Mutating a nanobody against a colicin immunity protein

The target was a colicin immunity protein, or possibly one domain of it: MADYNSFVLEAIKIIFADNNKEFIKEICEPLINILCIEEYYSATGIYNYDDADEQTELLKNALRDYKMAH

The starting binder was a nanobody of 124 residues: DVQLVESGGGLVQPGGSLRLSCAASGFTSRILAMGWFRQAPGKEREFIGAIILSVGSTYYAVSEKGRFTISRDNSKNTLYLQMNSLRPEDTAVYYCAAFEVYDDGSDFGVKTYWGQGTLVTVSS

The two are predicted to dock like this:
Amino acid sequence: MADYNSFVLEAIKIIFADNNKEFIKEICEPLINILCIEEYYSATGIYNYDDADEQTELLKNALRDYKMAH
Amino acid sequence: DVQLVESGGGLVQPGGSLRLSCAASGFTSRILAMGWFRQAPGKEREFIGAIILSVGSTYYAVSEKGRFTISRDNSKNTLYLQMNSLRPEDTAVYYCAAFEVYDDGSDFGVKTYWGQGTLVTVSS
């Protein structure tokens, strides 16, 4: 329940604190997509597992790249 | 443009509670999230927690687990921070923030809006 939330939490902290467009776009896009998947699930009961896995991996990679550059 | 005004800070005894408010004006549909931060003298600004506006999900820094609660009143565009079991180390200026994302497919932008802060002093 909470473990993918750690990546979401880390992304939220970064986007508030740092407006560097190069890394923020790479973080924001998968974050927004994850949130859209959650909203769709909340509204319909349909959860797209493959899409969620893909976006989570993109978010993890973006966070790793951000940490390496900072 | 979004403007954020915090209120509700003051002097409180250890173990006490305090509710901070953040009144937002100029709010747009592009605001993805709102959050609370704090900054104690001589320290870096510290993330407390955030709420995602589209779904209402809340996320909290691990260090604040269980003591602080974020909520909002959509009808008044107001974000709240309920702080319980306050300790002297919670003494800080508390800031409200809003995060805007603009993406029309060809142009991408982000912007963080900050309030002026409200001081919370926890002291016996």

All the structures and binding effects described here were computed, and none was measured. Residues are numbered sequentially along each chain, without an antibody numbering scheme.

The site was a helical surface where the target's hydrophobic Ile12, Ile15, Phe16, Ile24, Cys28, Ile32 and Leu35 lay alongside Lys21, Lys25, Glu29, Glu38 and Glu39. The nanobody surrounded target Phe16 with side chains from CDR1, CDR3 and the framework. CDR3 also covered the target from Ile24 to Ile32, while CDR2 reached Ile12, Leu35 and Glu39.

The first mutant, A50L+V110N, showed a loss of predicted affinity. Ala50 in CDR2 had only grazed target Ile12 and Phe16, and Val110 in CDR3 had rested against target Ile24. The mutant could not be placed reliably, so crowding at 50 and polarity at 110 both remained possible causes.

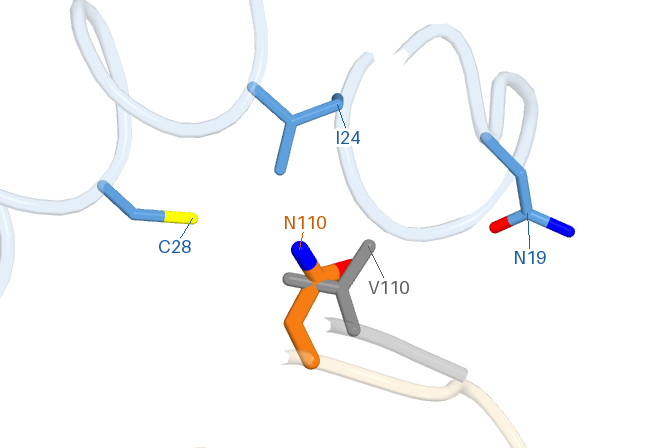
V110N with target Asn19, Ile24 and Cys28, showing the old side chain in gray, the new one in orange and the target's residues in blue. Each close-up shows one of several predicted models, with close polar atoms joined by dashes; the description keeps to bonds found in a majority of the models.

Introducing G35F into CDR1 decreased the modelled affinity. The glycine had made glancing contact with target Phe16, and the mutant had no dependable binding mode. The added ring probably took up space that Phe16 needed.

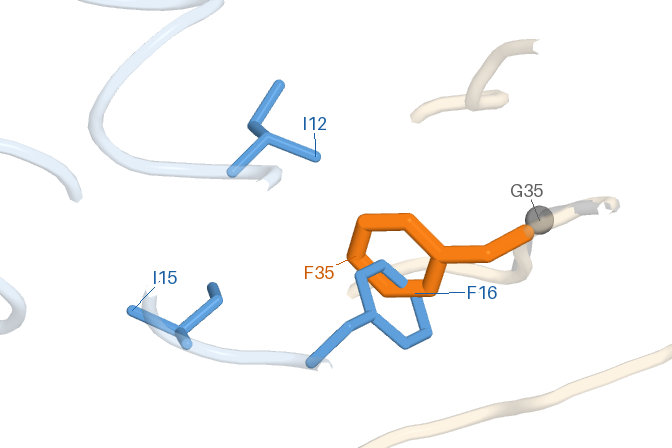
G35F laid onto the earlier design's pose, with target Ile12, Ile15 and Phe16.

The V55T mutant was predicted to perform better than the starting nanobody, and became the working design. Both side chains at this CDR2 position lay against target Glu39, and binder Phe108 picked up a contact with target Ile24. Threonine keeps valine's branched shape but adds a hydroxyl, plausibly a better neighbour for a carboxylate.

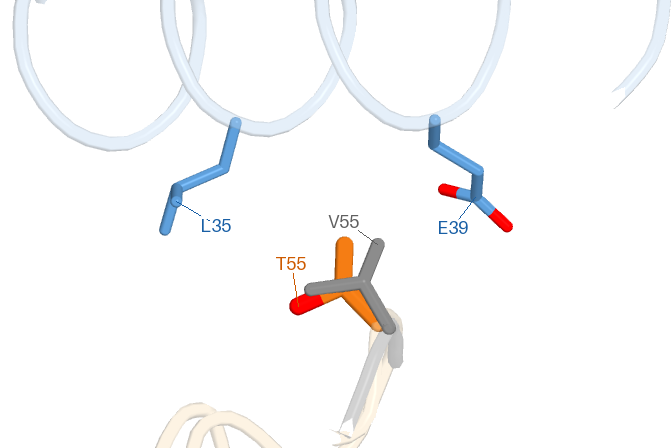
V55T with target Leu35 and Glu39.

T55G+D103L brought a large loss of predicted affinity. It removed the threonine resting on target Glu39 and a CDR3 aspartate close to the like charge of target Glu29. Relieving that repulsion might have been expected to help, but no convincing complex emerged, and the two effects could not be separated.

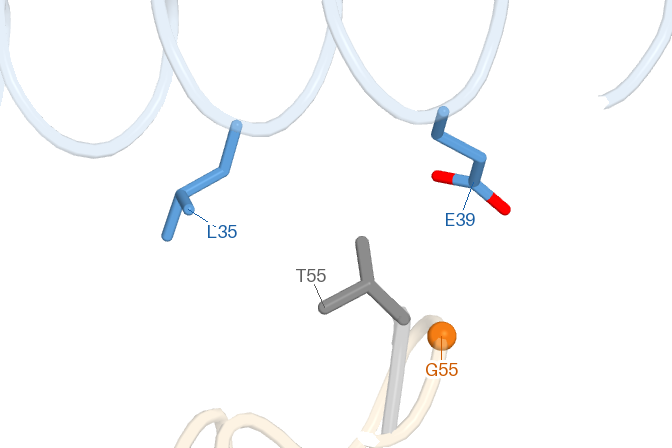
T55G laid onto the earlier design's pose, with target Leu35 and Glu39.

Making T55V+S106G lowered the computed affinity. The restored valine still lay against target Glu39, while position 106 in CDR3 went from no stable contact to brushing target Lys25. Undoing the threonine mutation may have been enough to explain the drop, leaving the glycine's effect unknown.

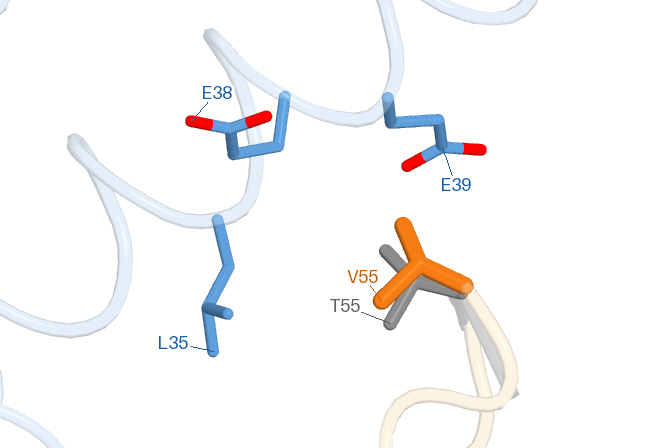
T55V with target Leu35, Glu38 and Glu39.

In the predictions, A97F fared far worse than the working design. Ala97, at the base of CDR3, had sat directly against target Phe16, and the mutant found no reliable orientation. As at binder position 35, a small residue seemed to leave room for the target's ring.

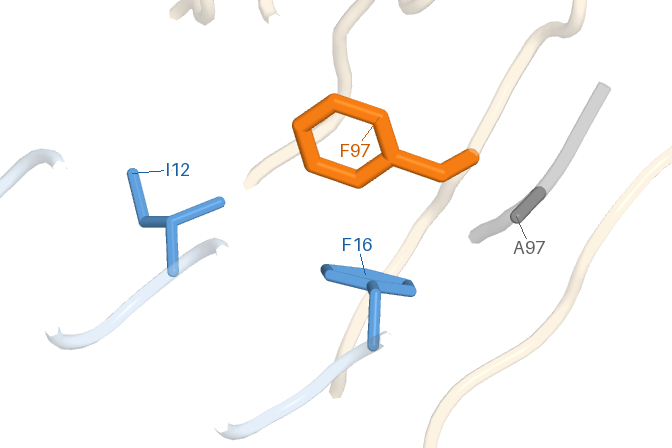
A97F with target Ile12 and Phe16.

For F108Q, predicted affinity fell sharply. This CDR3 phenylalanine had spread across target Ile24, Lys25 and Cys28, and with glutamine the complex became uncertain. A flexible polar amide was presumably a poor substitute for a broad nonpolar face.

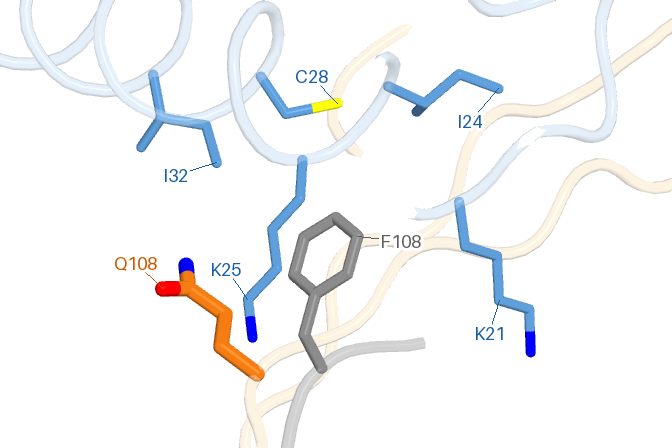
F108Q with target Lys21, Ile24, Lys25, Cys28 and Ile32.

Introducing V101F+D103K into CDR3 reduced the expected affinity. Locally it looked attractive: Phe101 kept valine's contact with target Ile32 and added Cys28, while Lys103 replaced the repulsion from target Glu29 with a salt bridge. Binder Val110 also reached target Lys21. However, binder Phe108 lost target Ile24 and Cys28, suggesting that the new interactions came at the expense of more useful packing.

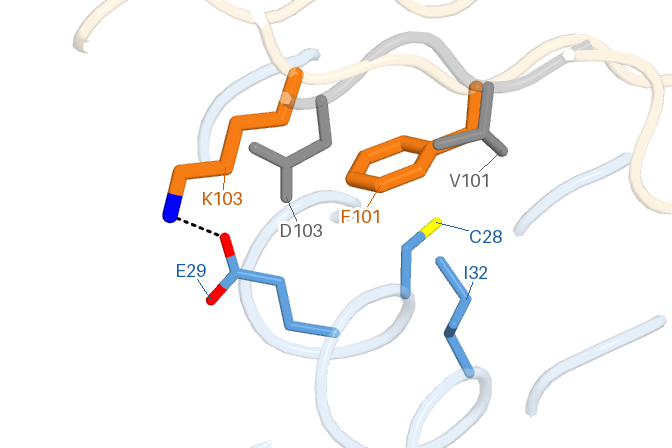
V101F+D103K with target Cys28, Glu29 and Ile32.

The A98I+F99W mutant was modelled as binding far worse than the working design. In CDR3, Ala98 had scarcely reached target Phe16, whereas Phe99 had fitted against target Ile15, Phe16 and Cys28. No trustworthy complex resulted; either enlargement, or both, may have overfilled the centre of the interface.

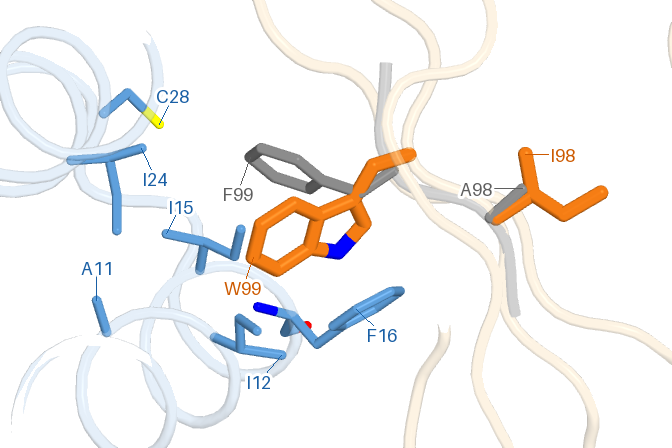
A98I+F99W laid onto the earlier design's pose, with target residues including Ile15, Phe16 and Cys28.

F108L gave a loss of predicted affinity. Leucine kept the contact with target Cys28 but exchanged Ile24 and Lys25 for Glu29 and Ile32, and binder Asp103 no longer sat close to target Glu29. The penalty was milder than with glutamine, suggesting that hydrophobicity supplied part of what this position needed and the ring's size or shape supplied more.

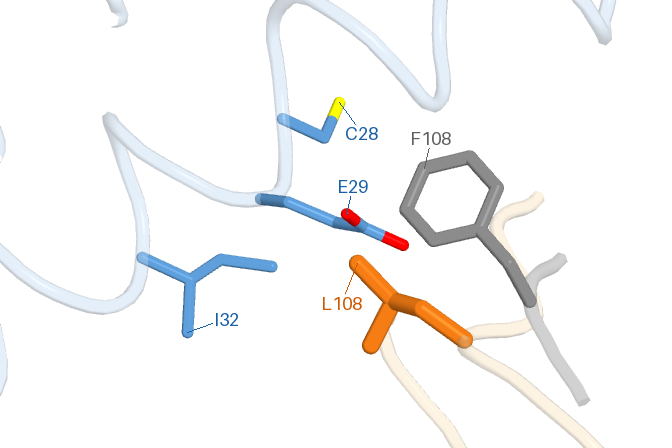
F108L with target Cys28, Glu29 and Ile32, the old binder laid onto the new pose.

Putting L32D into CDR1 greatly decreased the computed affinity. The binder's leucine had nestled against the target's Ile32 and Leu35, and the mutant could not be positioned with confidence. Burying a carboxylate against those nonpolar side chains would probably have been costly.

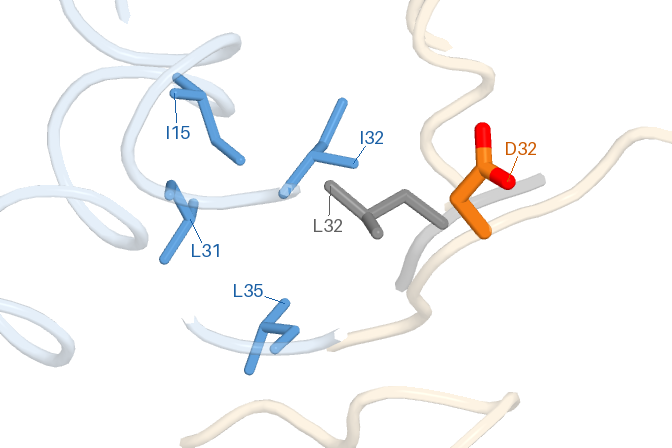
L32D laid onto the earlier design's pose, with target Ile15, Leu31, Ile32 and Leu35.

The A33I+V110F mutant outperformed the working design in the predictions, and both mutations were kept. In CDR1, Ala33 had touched only target Phe16, whereas isoleucine also reached Ile12 and Leu35. Position 110 traded target Ile24 for Lys25 and Cys28. Elsewhere, binder Arg30 formed a salt bridge with target Glu39, binder Ser54 settled against the same glutamate, and binder Phe99 reached target Ile32. Binder Asp103 was no longer near target Glu29, although binder Phe108 gave up target Ile24 and Lys25. The larger side chains apparently filled the hydrophobic surface better, but neither could be credited alone.

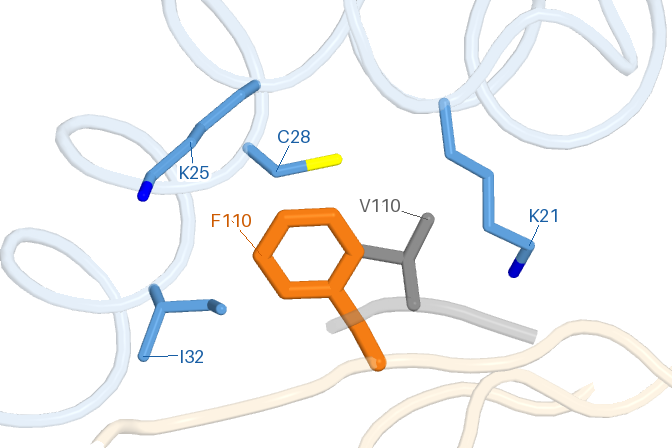
V110F with target Lys21, Lys25, Cys28 and Ile32, the old binder laid onto the new pose.

S54D+T55N produced a large drop in predicted affinity. Asp54 still lay against target Glu39, as the serine had, but now brought a like charge. Thr55 had by this stage been resting on target Glu38, which asparagine only skimmed. Binder Ile33 also lost target Leu35, and binder Phe99 lost target Ile32. Repulsion from this acidic patch was a likely contributor.

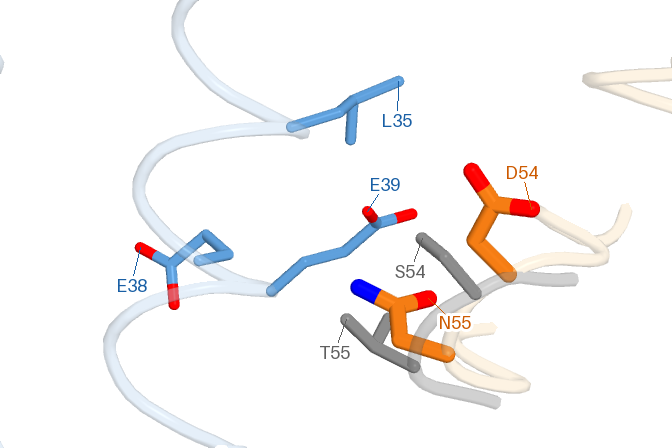
S54D+T55N with target Leu35, Glu38 and Glu39.

Introducing I33A+F110T cut the modelled affinity severely. Ala33 retained only target Phe16, and Thr110 met target Ile24 instead of Lys25 and Cys28. Much of the earlier arrangement returned: binder Arg30 and Ser54 left target Glu39, binder Asp103 approached target Glu29, and binder Phe108 regained its old partners. Binder Tyr59 also lost target Asn5. This supported the value of the larger pair without separating its members.

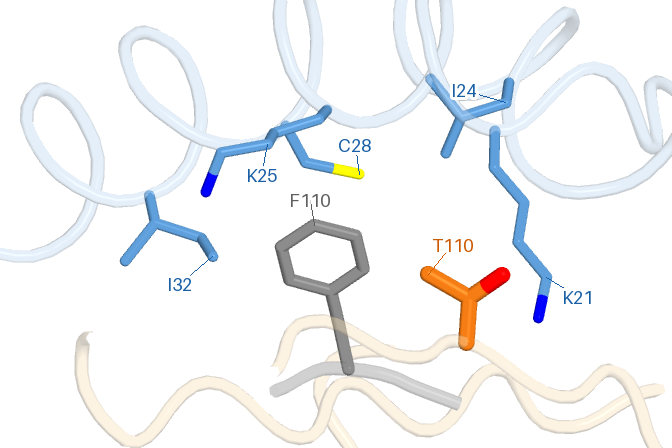
F110T with target Lys21, Ile24, Lys25, Cys28 and Ile32.

The I33Y+T55K mutant was predicted to do far worse than the working design. Ile33 had fitted among target Ile12, Phe16 and Leu35, with Thr55 against target Glu38. Lysine might have suited that acidic neighbour, making an oversized tyrosine the more obvious suspect, but there was no reliable complex in which to check this.

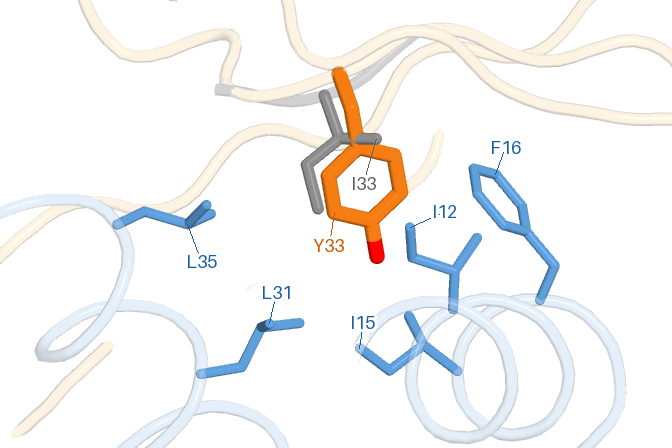
I33Y with target Ile12, Ile15, Phe16, Leu31 and Leu35.

T55N alone gave a loss of predicted affinity. Asparagine again made only faint contact with target Glu38. The salt bridge from binder Arg30 to target Glu39 disappeared, and binder Leu32 and Ile33 both lost target Leu35, so threonine may have helped seat the neighbouring CDR1. The drop was smaller than for S54D+T55N, implying that the aspartate had done additional harm.

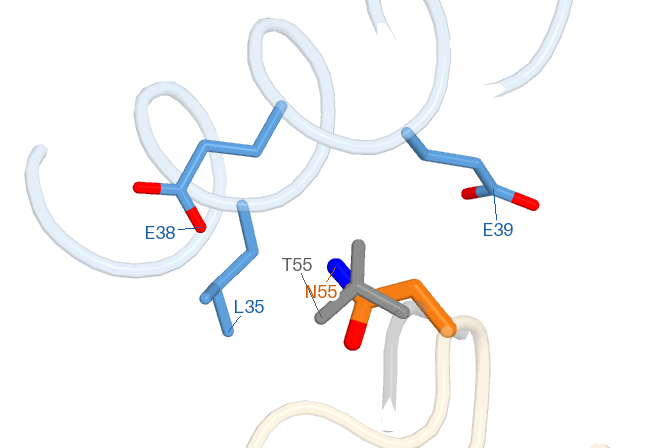
T55N with target Leu35, Glu38 and Glu39.

Placing T112I in CDR3 decreased the computed affinity. Threonine had lain against target Phe16, and isoleucine kept that contact while adding target Ile15. The contacts did not explain the loss.

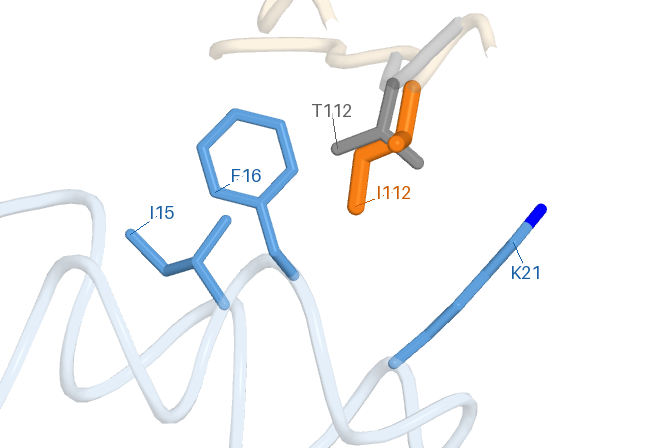
T112I with target Ile15, Phe16 and Lys21.

The K111E mutant was predicted to bind better than the working design, and was carried forward. The CDR3 lysine had made no lasting contact with the target, whereas glutamate formed a salt bridge with target Lys21. The charge reversal seemed to recruit an unused position without disturbing the packing around it.

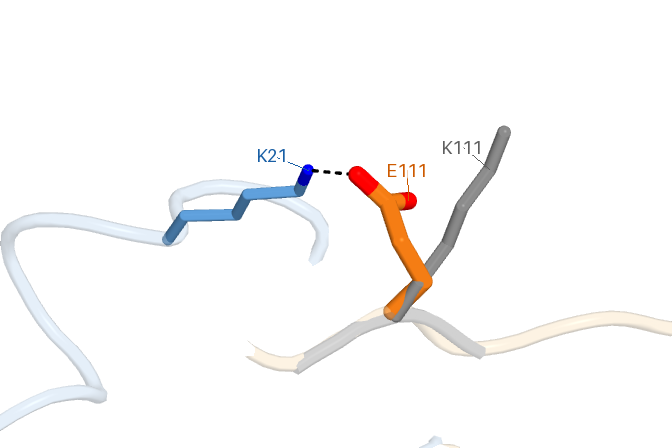
K111E with target Lys21.

F110R led to a large loss of predicted affinity. The phenylalanine had by now covered target Lys21, Ile24, Lys25 and Cys28. Arginine held no stable contact, and the bridge from binder Glu111 to target Lys21 vanished too. A ring can lie along the hydrocarbon stems of lysines, whereas another positive charge was probably repelled.

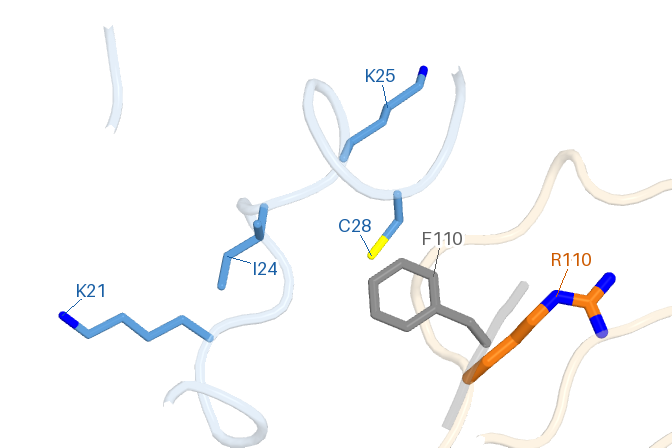
F110R with target Lys21, Ile24, Lys25 and Cys28.

The best design overall was A33I+V55T+V110F+K111E, which had a confidently modelled interface and was predicted to bind far better than the starting nanobody: DVQLVESGGGLVQPGGSLRLSCAASGFTSRILIMGWFRQAPGKEREFIGAIILSTGSTYYAVSEKGRFTISRDNSKNTLYLQMNSLRPEDTAVYYCAAFEVYDDGSDFGFETYWGQGTLVTVSS

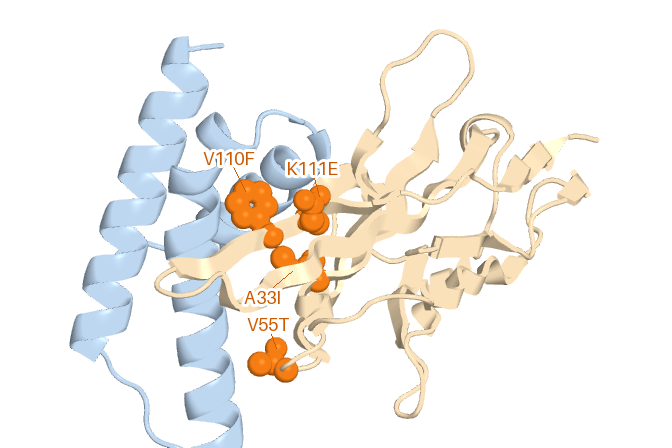
The whole final complex, with the target in pale blue, the binder in pale orange and the side chains of A33I+V55T+V110F+K111E as orange spheres.

Taken together, the predictions favored a close hydrophobic fit around target Phe16, provided by binder Ile33, Phe37, Ala97, Phe99, Thr112 and Trp114, with positions 35 and 97 kept small. Binder Phe47 and Tyr59 covered target Leu9 and Ile12 but were never varied. Aliphatic side chains at binder positions 32 and 33 suited the surface around target Leu35, and aromatic rings at 108 and 110 suited the helix bearing target Cys28. At the charged edges, the preference was for threonine at binder position 55 beside target Glu38 and Glu39, where binder Arg30 also made a salt bridge, and for glutamate at 111 opposite target Lys21.

The predictions argued against extra bulk in the tight space around target Phe16, polar or charged replacements for binder Leu32, Phe108 and Phe110, and new like charges beside target Glu39 or the target's lysines. Added contacts, even a salt bridge, did not guarantee better predicted binding, so each needed weighing against any packing it displaced.